# Reading a minibinder interface on an ArsR family regulator

The surface covered by the binder spans helices, short strands and connecting loops of an ArsR family transcriptional regulator from Hyphomicrobiales. Exposed hydrophobic side chains lie there among acidic and neutral polar ones. All structures and effects on binding described here come from computation, with nothing measured.

Target sequence: MNLGVDWEQVRRERARLVILRALAEQLNGSLDSSILEEVLPLSAIREDQPWIREQLKYLEKMDAIKLTVSESIMIATLTKRGRRHIDRDIAIEGVTRPPMLGE

Starting minibinder, 75 residues: MSAEELIEEFYRRFQEEGIMNSLAAKKLIRRLREAGYSKEELLRLFKKVAKELGLENSPYAKAYWRSIKKAIAAQ

Folding the sequences together gives this model.
């Protein structure tokens, strides 16, 4: 039953937030696409590499991350703009807003 | 350097640089496999060193470990 909600878009937007949070927890703000495939299941999001890379490309387009491609692995690095979204200083289109403190 | 020392160096570089480098993990695992370490030995050694360095306490420890397991299985 489809209640008019685009659940795939909701899933993409949630995954994008999960990715940004994971990057923010790293000392230099970076993770590669192989590790991100294992990070997303921690939030009950199980998707393959092509799907994950689509989210990374979207986040790069929005200047929330920087991507460096090495061989077959993408390295994602959080930008200042991506950090501001996590801090709720700005709202990046297509990325779920982080819950408020204590949520 | 021993296998444990090489694995420790790998994990410490990850801790210091903040990048879990899947390519570096793959290359180290291949090197150790070529040196004669079995997959079961590598699983034990990587887990042992991760525990010794406190990496099992990270909220992302499960993701890191799954990445290592997959890299070992692929060799």
């Amino acid at each position: 039953m489809n209640l008019g909600v685009d659940w795939e878009q909701v899933r993409r937007e949630r995954a994008r937030l999960v990715i940004l949070r994971a990057l923010a927890e790293q000392l230099n703000g970076s993770l590669d696409s192989s590790i991100l495939e294992e990070v997303l299941p921690l939030s009950a999001i199980r998707e393959d590499q092509p799907w994950i890379r689509e989210q990374l490309k979207y986040l790069e387009k929005m200047d929330a991350i920087k991507l460096t491609v090495s061989e077959s692995i993408m390295i994602a690095t959080l930008t200042k703009r991506g950090r501001r979204h996590i801090d709720r200083d700005i709202a990046i289109e297509g990325v779920t807003r982080p819950p408020m403190l204590g949520e | 350097m021993s296998a444990e020392e090489l694995i420790e160096e790998f994990y410490r570089r990850f801790q210091e640089e903040g990048i879990m480098n899947s390519l570096a993990a793959k290359k180290l695992i291949r090197r150790l496999r070529e040196a004669g370490y079995s997959k079961e030995e590598l699983l034990r050694l990587f887990k042992k060193v991760a525990k010794e360095l406190g990496l099992e306490n990270s909220p992302y420890a499960k993701a890191y470990w799954r990445s290592i397991k997959k890299a070992i299985a692929a060799q």

The binder begins with two main areas of contact. A loop and the start of helix 2 lie along target N28, S30, D32 and I35 and reach target E71 and I73. Helix 4 covers target A22, E25, Q26, E38, V39 and L42. Each round makes one or more substitutions in the binder and compares the result with the best design so far.

## Helix 4 and the edges of the interface

Round 1 tries E16->K + K70->R, and predicted binding is essentially unchanged. Binder E16, in helix 1, only grazes target L27, and lysine there finds no lasting partner. In helix 4, binder K70 forms a salt bridge with target E38, which arginine keeps while adding target E37. Either cation suits this acidic patch, but the pair brings no net gain and is set aside.

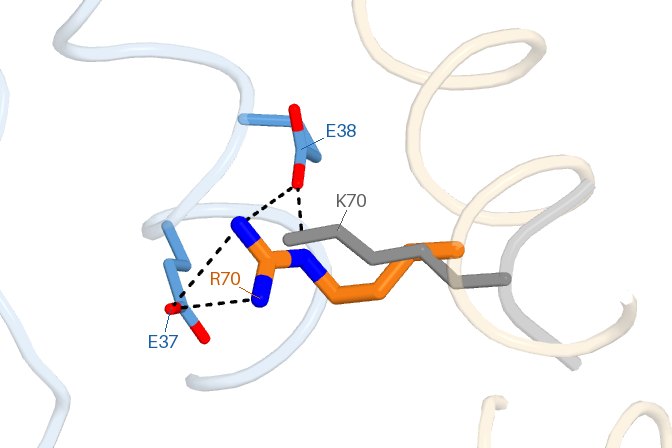
K70->R beside target E37 and E38, with the old side chain gray, the new one orange and target residues blue, as in all the close-ups. Only one of the repeated predictions is pictured each time, with dashes for its possible hydrogen bonds; a bond that most other predictions lack is treated as absent in the text.

In round 2, E17->D + K70->I is predicted to bind worse. The variant cannot be placed reliably on the target, so its contacts are unknown. Isoleucine cannot supply the salt bridge from binder K70 to target E38. Aspartate might also disturb the loop where the backbone of binder E17 hydrogen-bonds to target N28. Either could be responsible, and neither is kept.

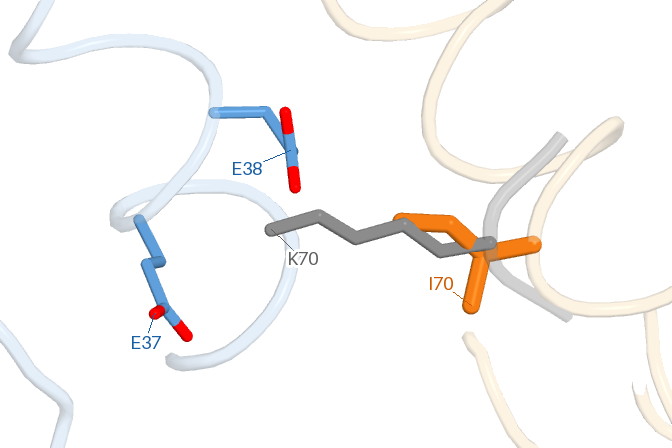
K70->I near target E37 and E38.

Y60->S, in round 3, leaves predicted binding about where it was. The binder's tyrosine, near the start of helix 4, rests against target A22, E25, V39 and L42. Serine gives up that cover but hydrogen-bonds to target E25 and Q26. Meanwhile binder Y64 reaches target L31, and binder R66 gains a salt bridge to target E38 and contact with L42. The gains seem to balance the lost ring, and the starting design stays.

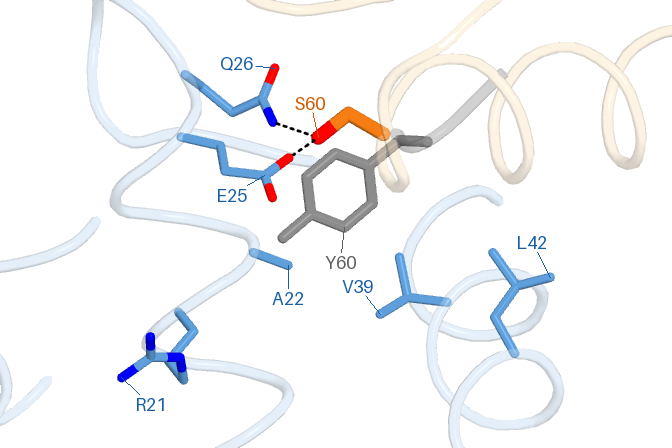
Y60->S among target A22, E25, Q26, V39 and L42.

Round 4 brings L23->E + Y60->R, which is expected to hurt. No dependable model of the complex emerges. Binder L23, in helix 2, normally lies against target E71 and I73, so glutamate would put a negative charge near an acid and a hydrophobic side chain. Arginine would bring a long, charged group to the partly hydrophobic site of binder Y60. The two effects cannot be separated, and the pair is dropped.

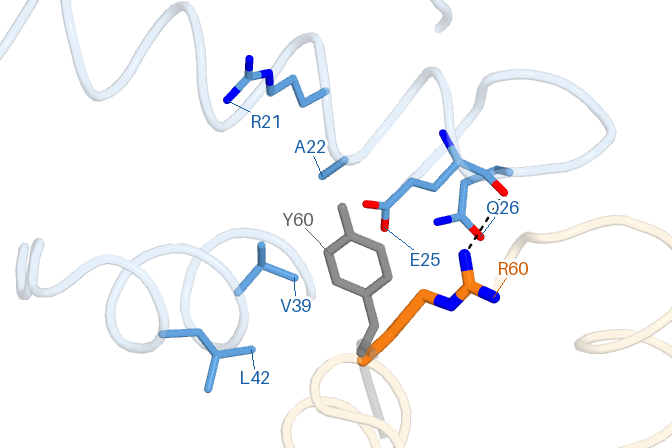
Y60->R with target A22, E25, Q26, V39 and L42.

## The loop leading into helix 2

In round 5, N21->Q is computed to be favorable. Binder N21, at the start of helix 2, only brushes target D32. Glutamine is longer by a methylene group and settles against target I35, so the extra reach is a plausible explanation. Elsewhere, binder R66 gains a salt bridge with target E38, while binder I19 leaves target S30. This variant becomes the best design so far.

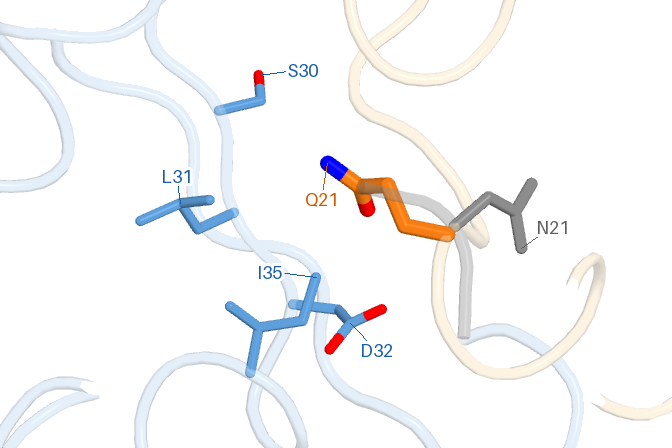
N21->Q beside target S30, L31, D32 and I35.

Predicted binding is improved in round 6 by I19->G + M20->A. By now these large binder loop residues do little: I19 has no stable partner, and M20 only skims target D32, S70 and I75. Glycine sits lightly near target S30, D32 and I75, and alanine fits against I75. Binder Q21 now hydrogen-bonds to the backbone of target S30 and D32, and the backbone of binder F14 to target N28. Less bulk may let the loop approach the target's strand more closely. Both substitutions are carried forward, with the credit shared.

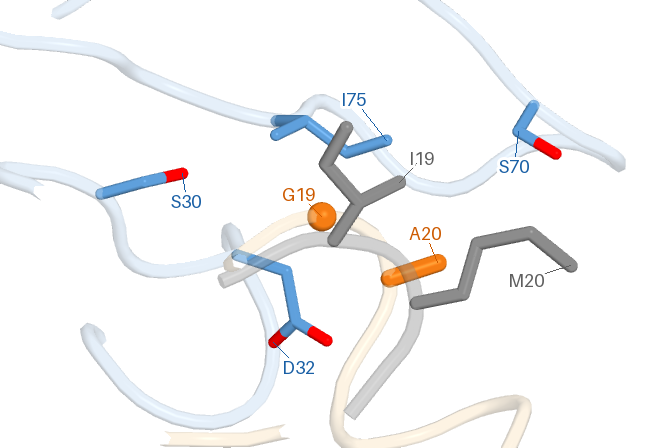
I19->G + M20->A facing target S30, D32, S70 and I75.

## The first turns of helices 2 and 4

Round 7 combines P59->V + Y60->S and is predicted to bind better. Binder P59 makes only glancing contact with target E25 and L42. Valine touches target V39 and forms a backbone hydrogen bond to E25, a natural role for the backbone NH that proline lacks. Binder S60 again trades the tyrosine's broad cover for hydrogen bonds to target E25 and Q26. Across the interface, binder S22 takes up contact with target I35 as binder F14 and Q21 lose it, and binder A20 leaves target I75.

The serine made little difference in round 3, which points toward valine or the combination, although the background has changed since then. Both are kept.

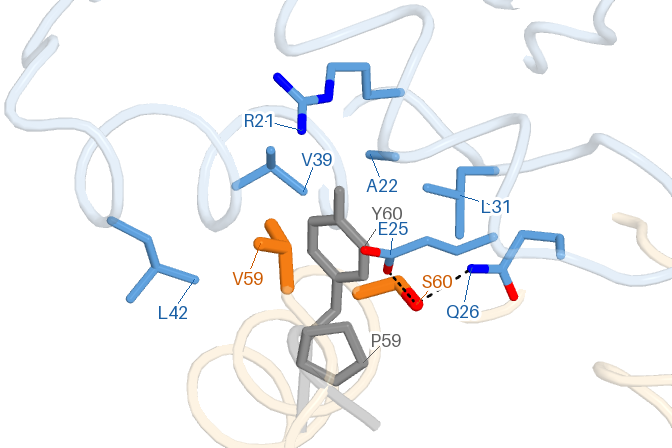
P59->V + Y60->S near target A22, E25, Q26, V39 and L42.

In round 8, S22->A is predicted to be very harmful. Binder S22 hydrogen-bonds to target D32 through both backbone and side chain, and it touches target I35. Alanine retains only the backbone bond. A hydroxyl at the start of a helix can join the exposed backbone in holding a carboxylate, and its loss probably explains the large drop. Serine stays.

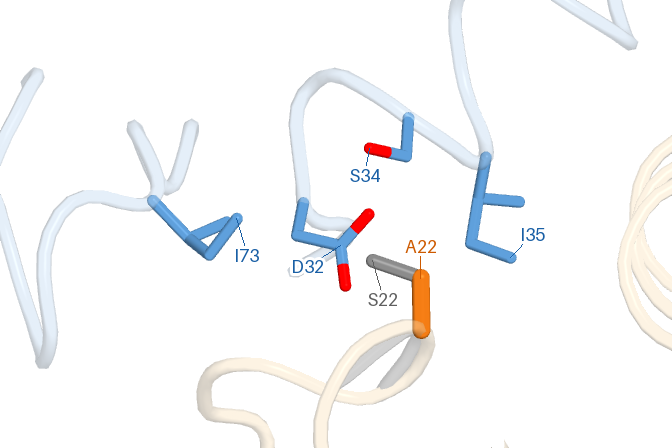
S22->A beside target D32, S34, I35 and I73.

Round 9 tests A20->Q + Q21->N, and predicted binding is sharply reduced. Where binder A20 made only faint contacts, glutamine hydrogen-bonds to target S70 and lies against I75. However, binder Q21 had been touching target L31 and bonding to the backbone of S30 and D32, and the shorter asparagine merely grazes D32. Round 5 makes this shortening the likelier cause, though extra bulk in the loop may contribute. Both are discarded.

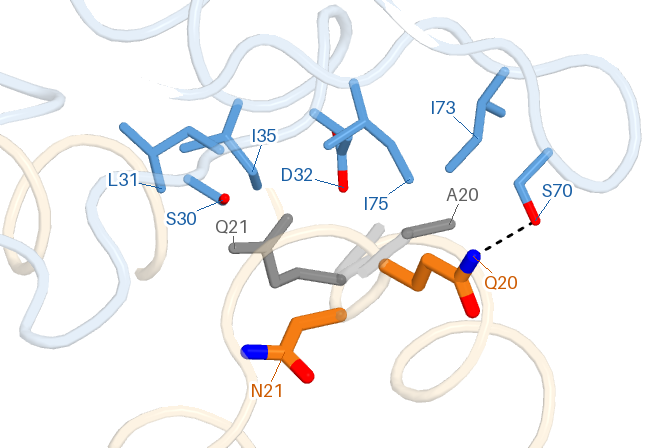
A20->Q + Q21->N with target S30, L31, D32, S70 and I75.

V59->Y, in round 10, is computed to be strongly unfavorable. Tyrosine preserves the backbone hydrogen bond to target E25 but loses valine's contact with target V39, and binder S22 comes away from target I35. The ring may be too large to sit where a compact, branched side chain fits. Valine is retained.

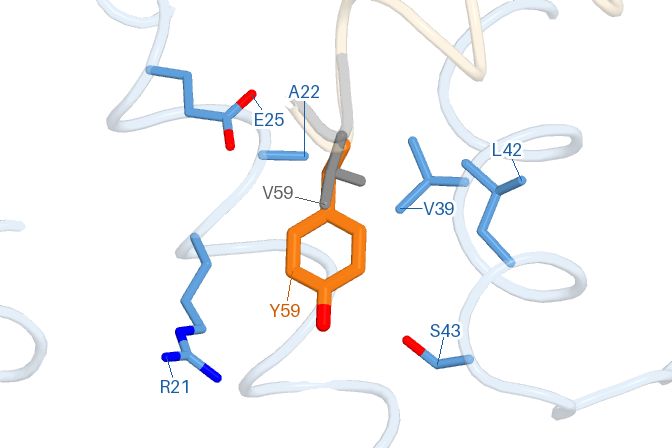
V59->Y among target A22, E25, V39 and L42.

With S60->D in round 11, the design is predicted to bind far worse. Aspartate keeps the backbone bond to target E25 and a hydrogen bond to Q26, and it touches target A22. But it replaces the binder hydroxyl that bonded to E25 with a negative charge close to that same acid. Repulsion is the likely cause, since the neutral tyrosine and serine are both tolerated here. The substitution is rejected.

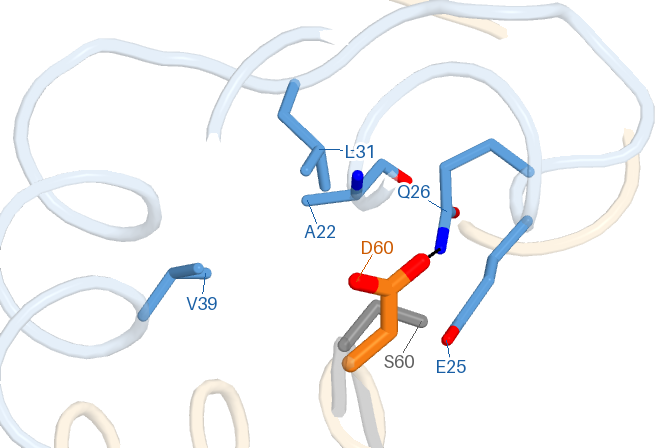
S60->D next to target A22, E25 and Q26.

Round 12 pairs S22->A + L23->F, which is expected to hurt badly. Alanine again loses the side-chain bond to target D32 and the contact with I35. Phenylalanine keeps leucine's contact with target E71 but not with I73, and binder K27 loses its salt bridge to E71. Since the alanine alone has a large predicted cost, we learn only that phenylalanine does not rescue it. Neither is adopted.

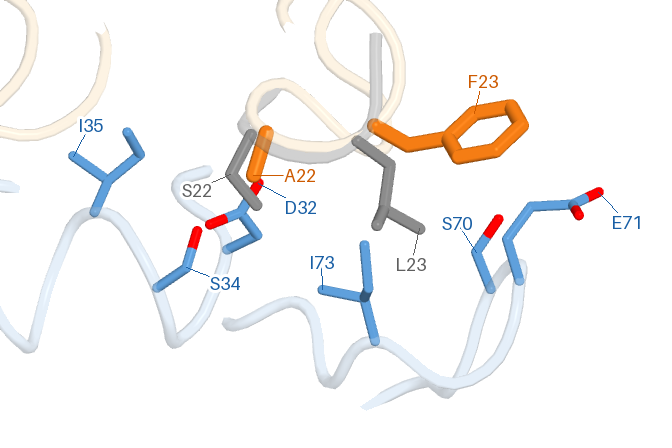
S22->A + L23->F facing target D32, I35, E71 and I73.

For S22->G in round 13, predicted binding is reduced. Glycine, like alanine, keeps the backbone bond to target D32 but loses the hydroxyl and the contact with I35. The backbone of binder L23 now bonds to D32 as well, and binder A20 regains target I75, although binder V59 leaves target V39. The new contacts may explain why the penalty is milder than with alanine. Serine again remains.

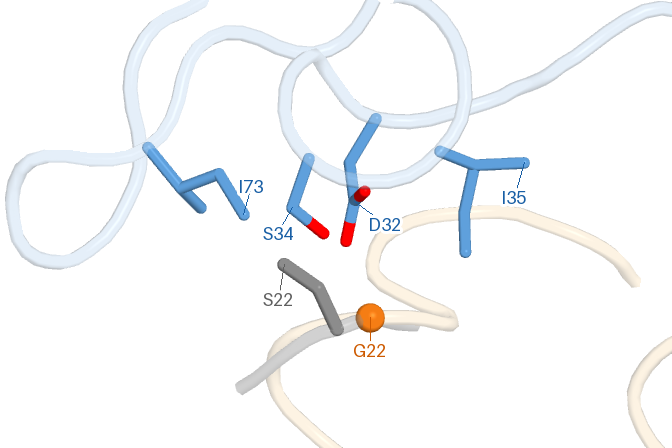
S22->G beside target D32, S34, I35 and I73.

## Helix 3 and the two contact areas

In round 14, K39->L is predicted to be helpful. Binder position 39 lies in helix 3, where neither lysine nor leucine makes a persistent contact with the target. The shifts are all elsewhere. Binder Q21 regains target I35 but loses its bond to S30, and binder V59 moves from target V39 to A22. Binder R66 bonds to the backbone of target E38, while binder K27 loses its salt bridge to target E71. These contacts do not clearly explain the gain, which may arise within the binder's own fold. The leucine joins the best design so far.

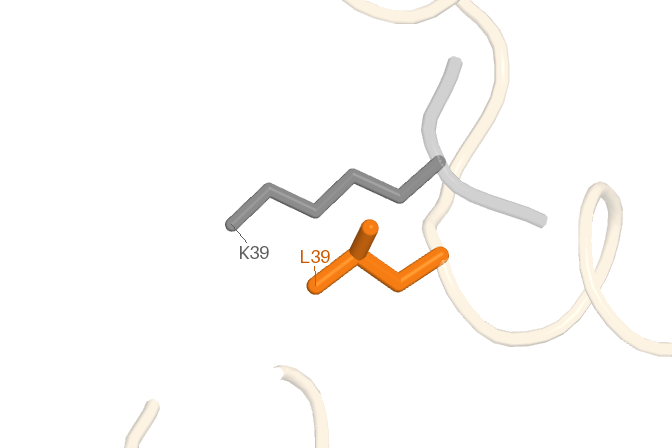
K39->L, with no target residue close enough to be drawn.

Round 15, E16->A + A63->K, is computed to be highly unfavorable. The variant has no trustworthy docked arrangement. Binder E16 only brushes target N28, whereas binder A63 sits directly against target E38. Lysine might seem a good partner for that acid, but there may be no room for it where helix 4 lies so close. Crowding is only an inference, as neither substitution is tested alone. The pair is left behind.

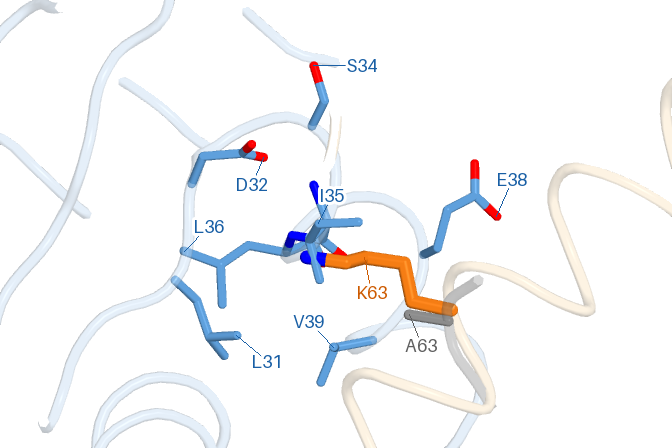
A63->K near target I35, E38 and V39, with the variant laid onto the earlier design's pose.

Q21->Y, in round 16, is predicted to bind much worse. Binder Q21 lies against target L31 and I35 and hydrogen-bonds with D32, while tyrosine makes only a slight contact with D32. Binder F14 picks up target L31, but binder R66 loses its bond to the backbone of target E38. With asparagine apparently too short and tyrosine too bulky, the site seems to suit a slender, flexible amide. Glutamine is kept.

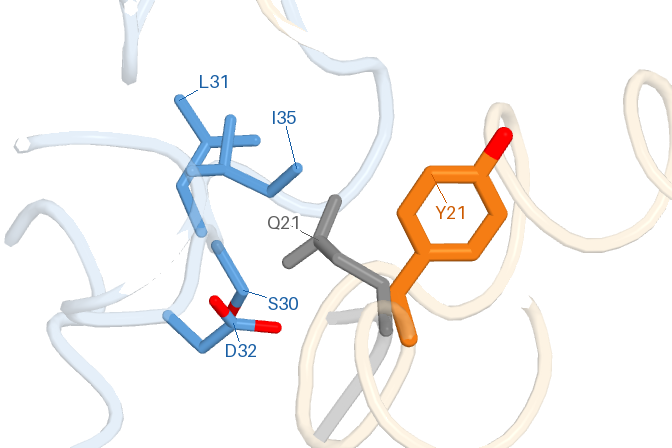
Q21->Y beside target S30, L31, D32 and I35.

## The whole interface

The best design overall comes from round 14 and carries I19->G + M20->A + N21->Q + K39->L + P59->V + Y60->S. It is predicted to bind far better than the starting design, and its interface is modelled with confidence.

Final sequence: MSAEELIEEFYRRFQEEGGAQSLAAKKLIRRLREAGYSLEELLRLFKKVAKELGLENSVSAKAYWRSIKKAIAAQ

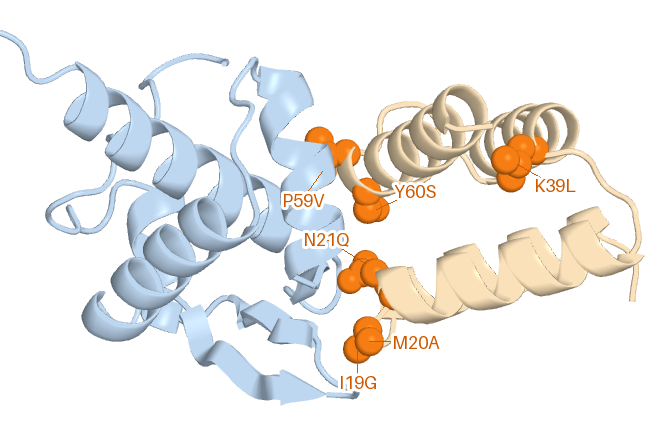
The final complex, with the target pale blue, the binder pale orange and the side chains that differ from the start as orange spheres.

The predictions favor a binder that presents the first turn of a helix to each of target D32 and E25. At D32, they favor serine at binder position 22 for its hydroxyl, and glutamine at 21 to bond with the target backbone and reach L31 and I35. Small residues at binder positions 19 and 20 are favored as a pair, while binder L23 covers target E71 and I73.

At target E25, the preferred arrangement has a compact hydrophobic residue with a free backbone NH at binder position 59, and a neutral serine at 60 bonding to target Q26. Binder S58 adds a hydrogen bond to E25. Further along helix 4, binder K62 covers target L42 and binder Y64 covers target I35, while the small binder A63 and the positive R66 and K70 surround target E38. Leucine is favored at binder position 39, away from the interface.

The clearest things to avoid, according to the predictions, are losing the hydroxyl at binder position 22, placing tyrosine at 21 or 59, and putting an acid at 60. Paired substitutions also suggest caution about enlarging binder position 63, making 23 acidic or removing the charge at 70.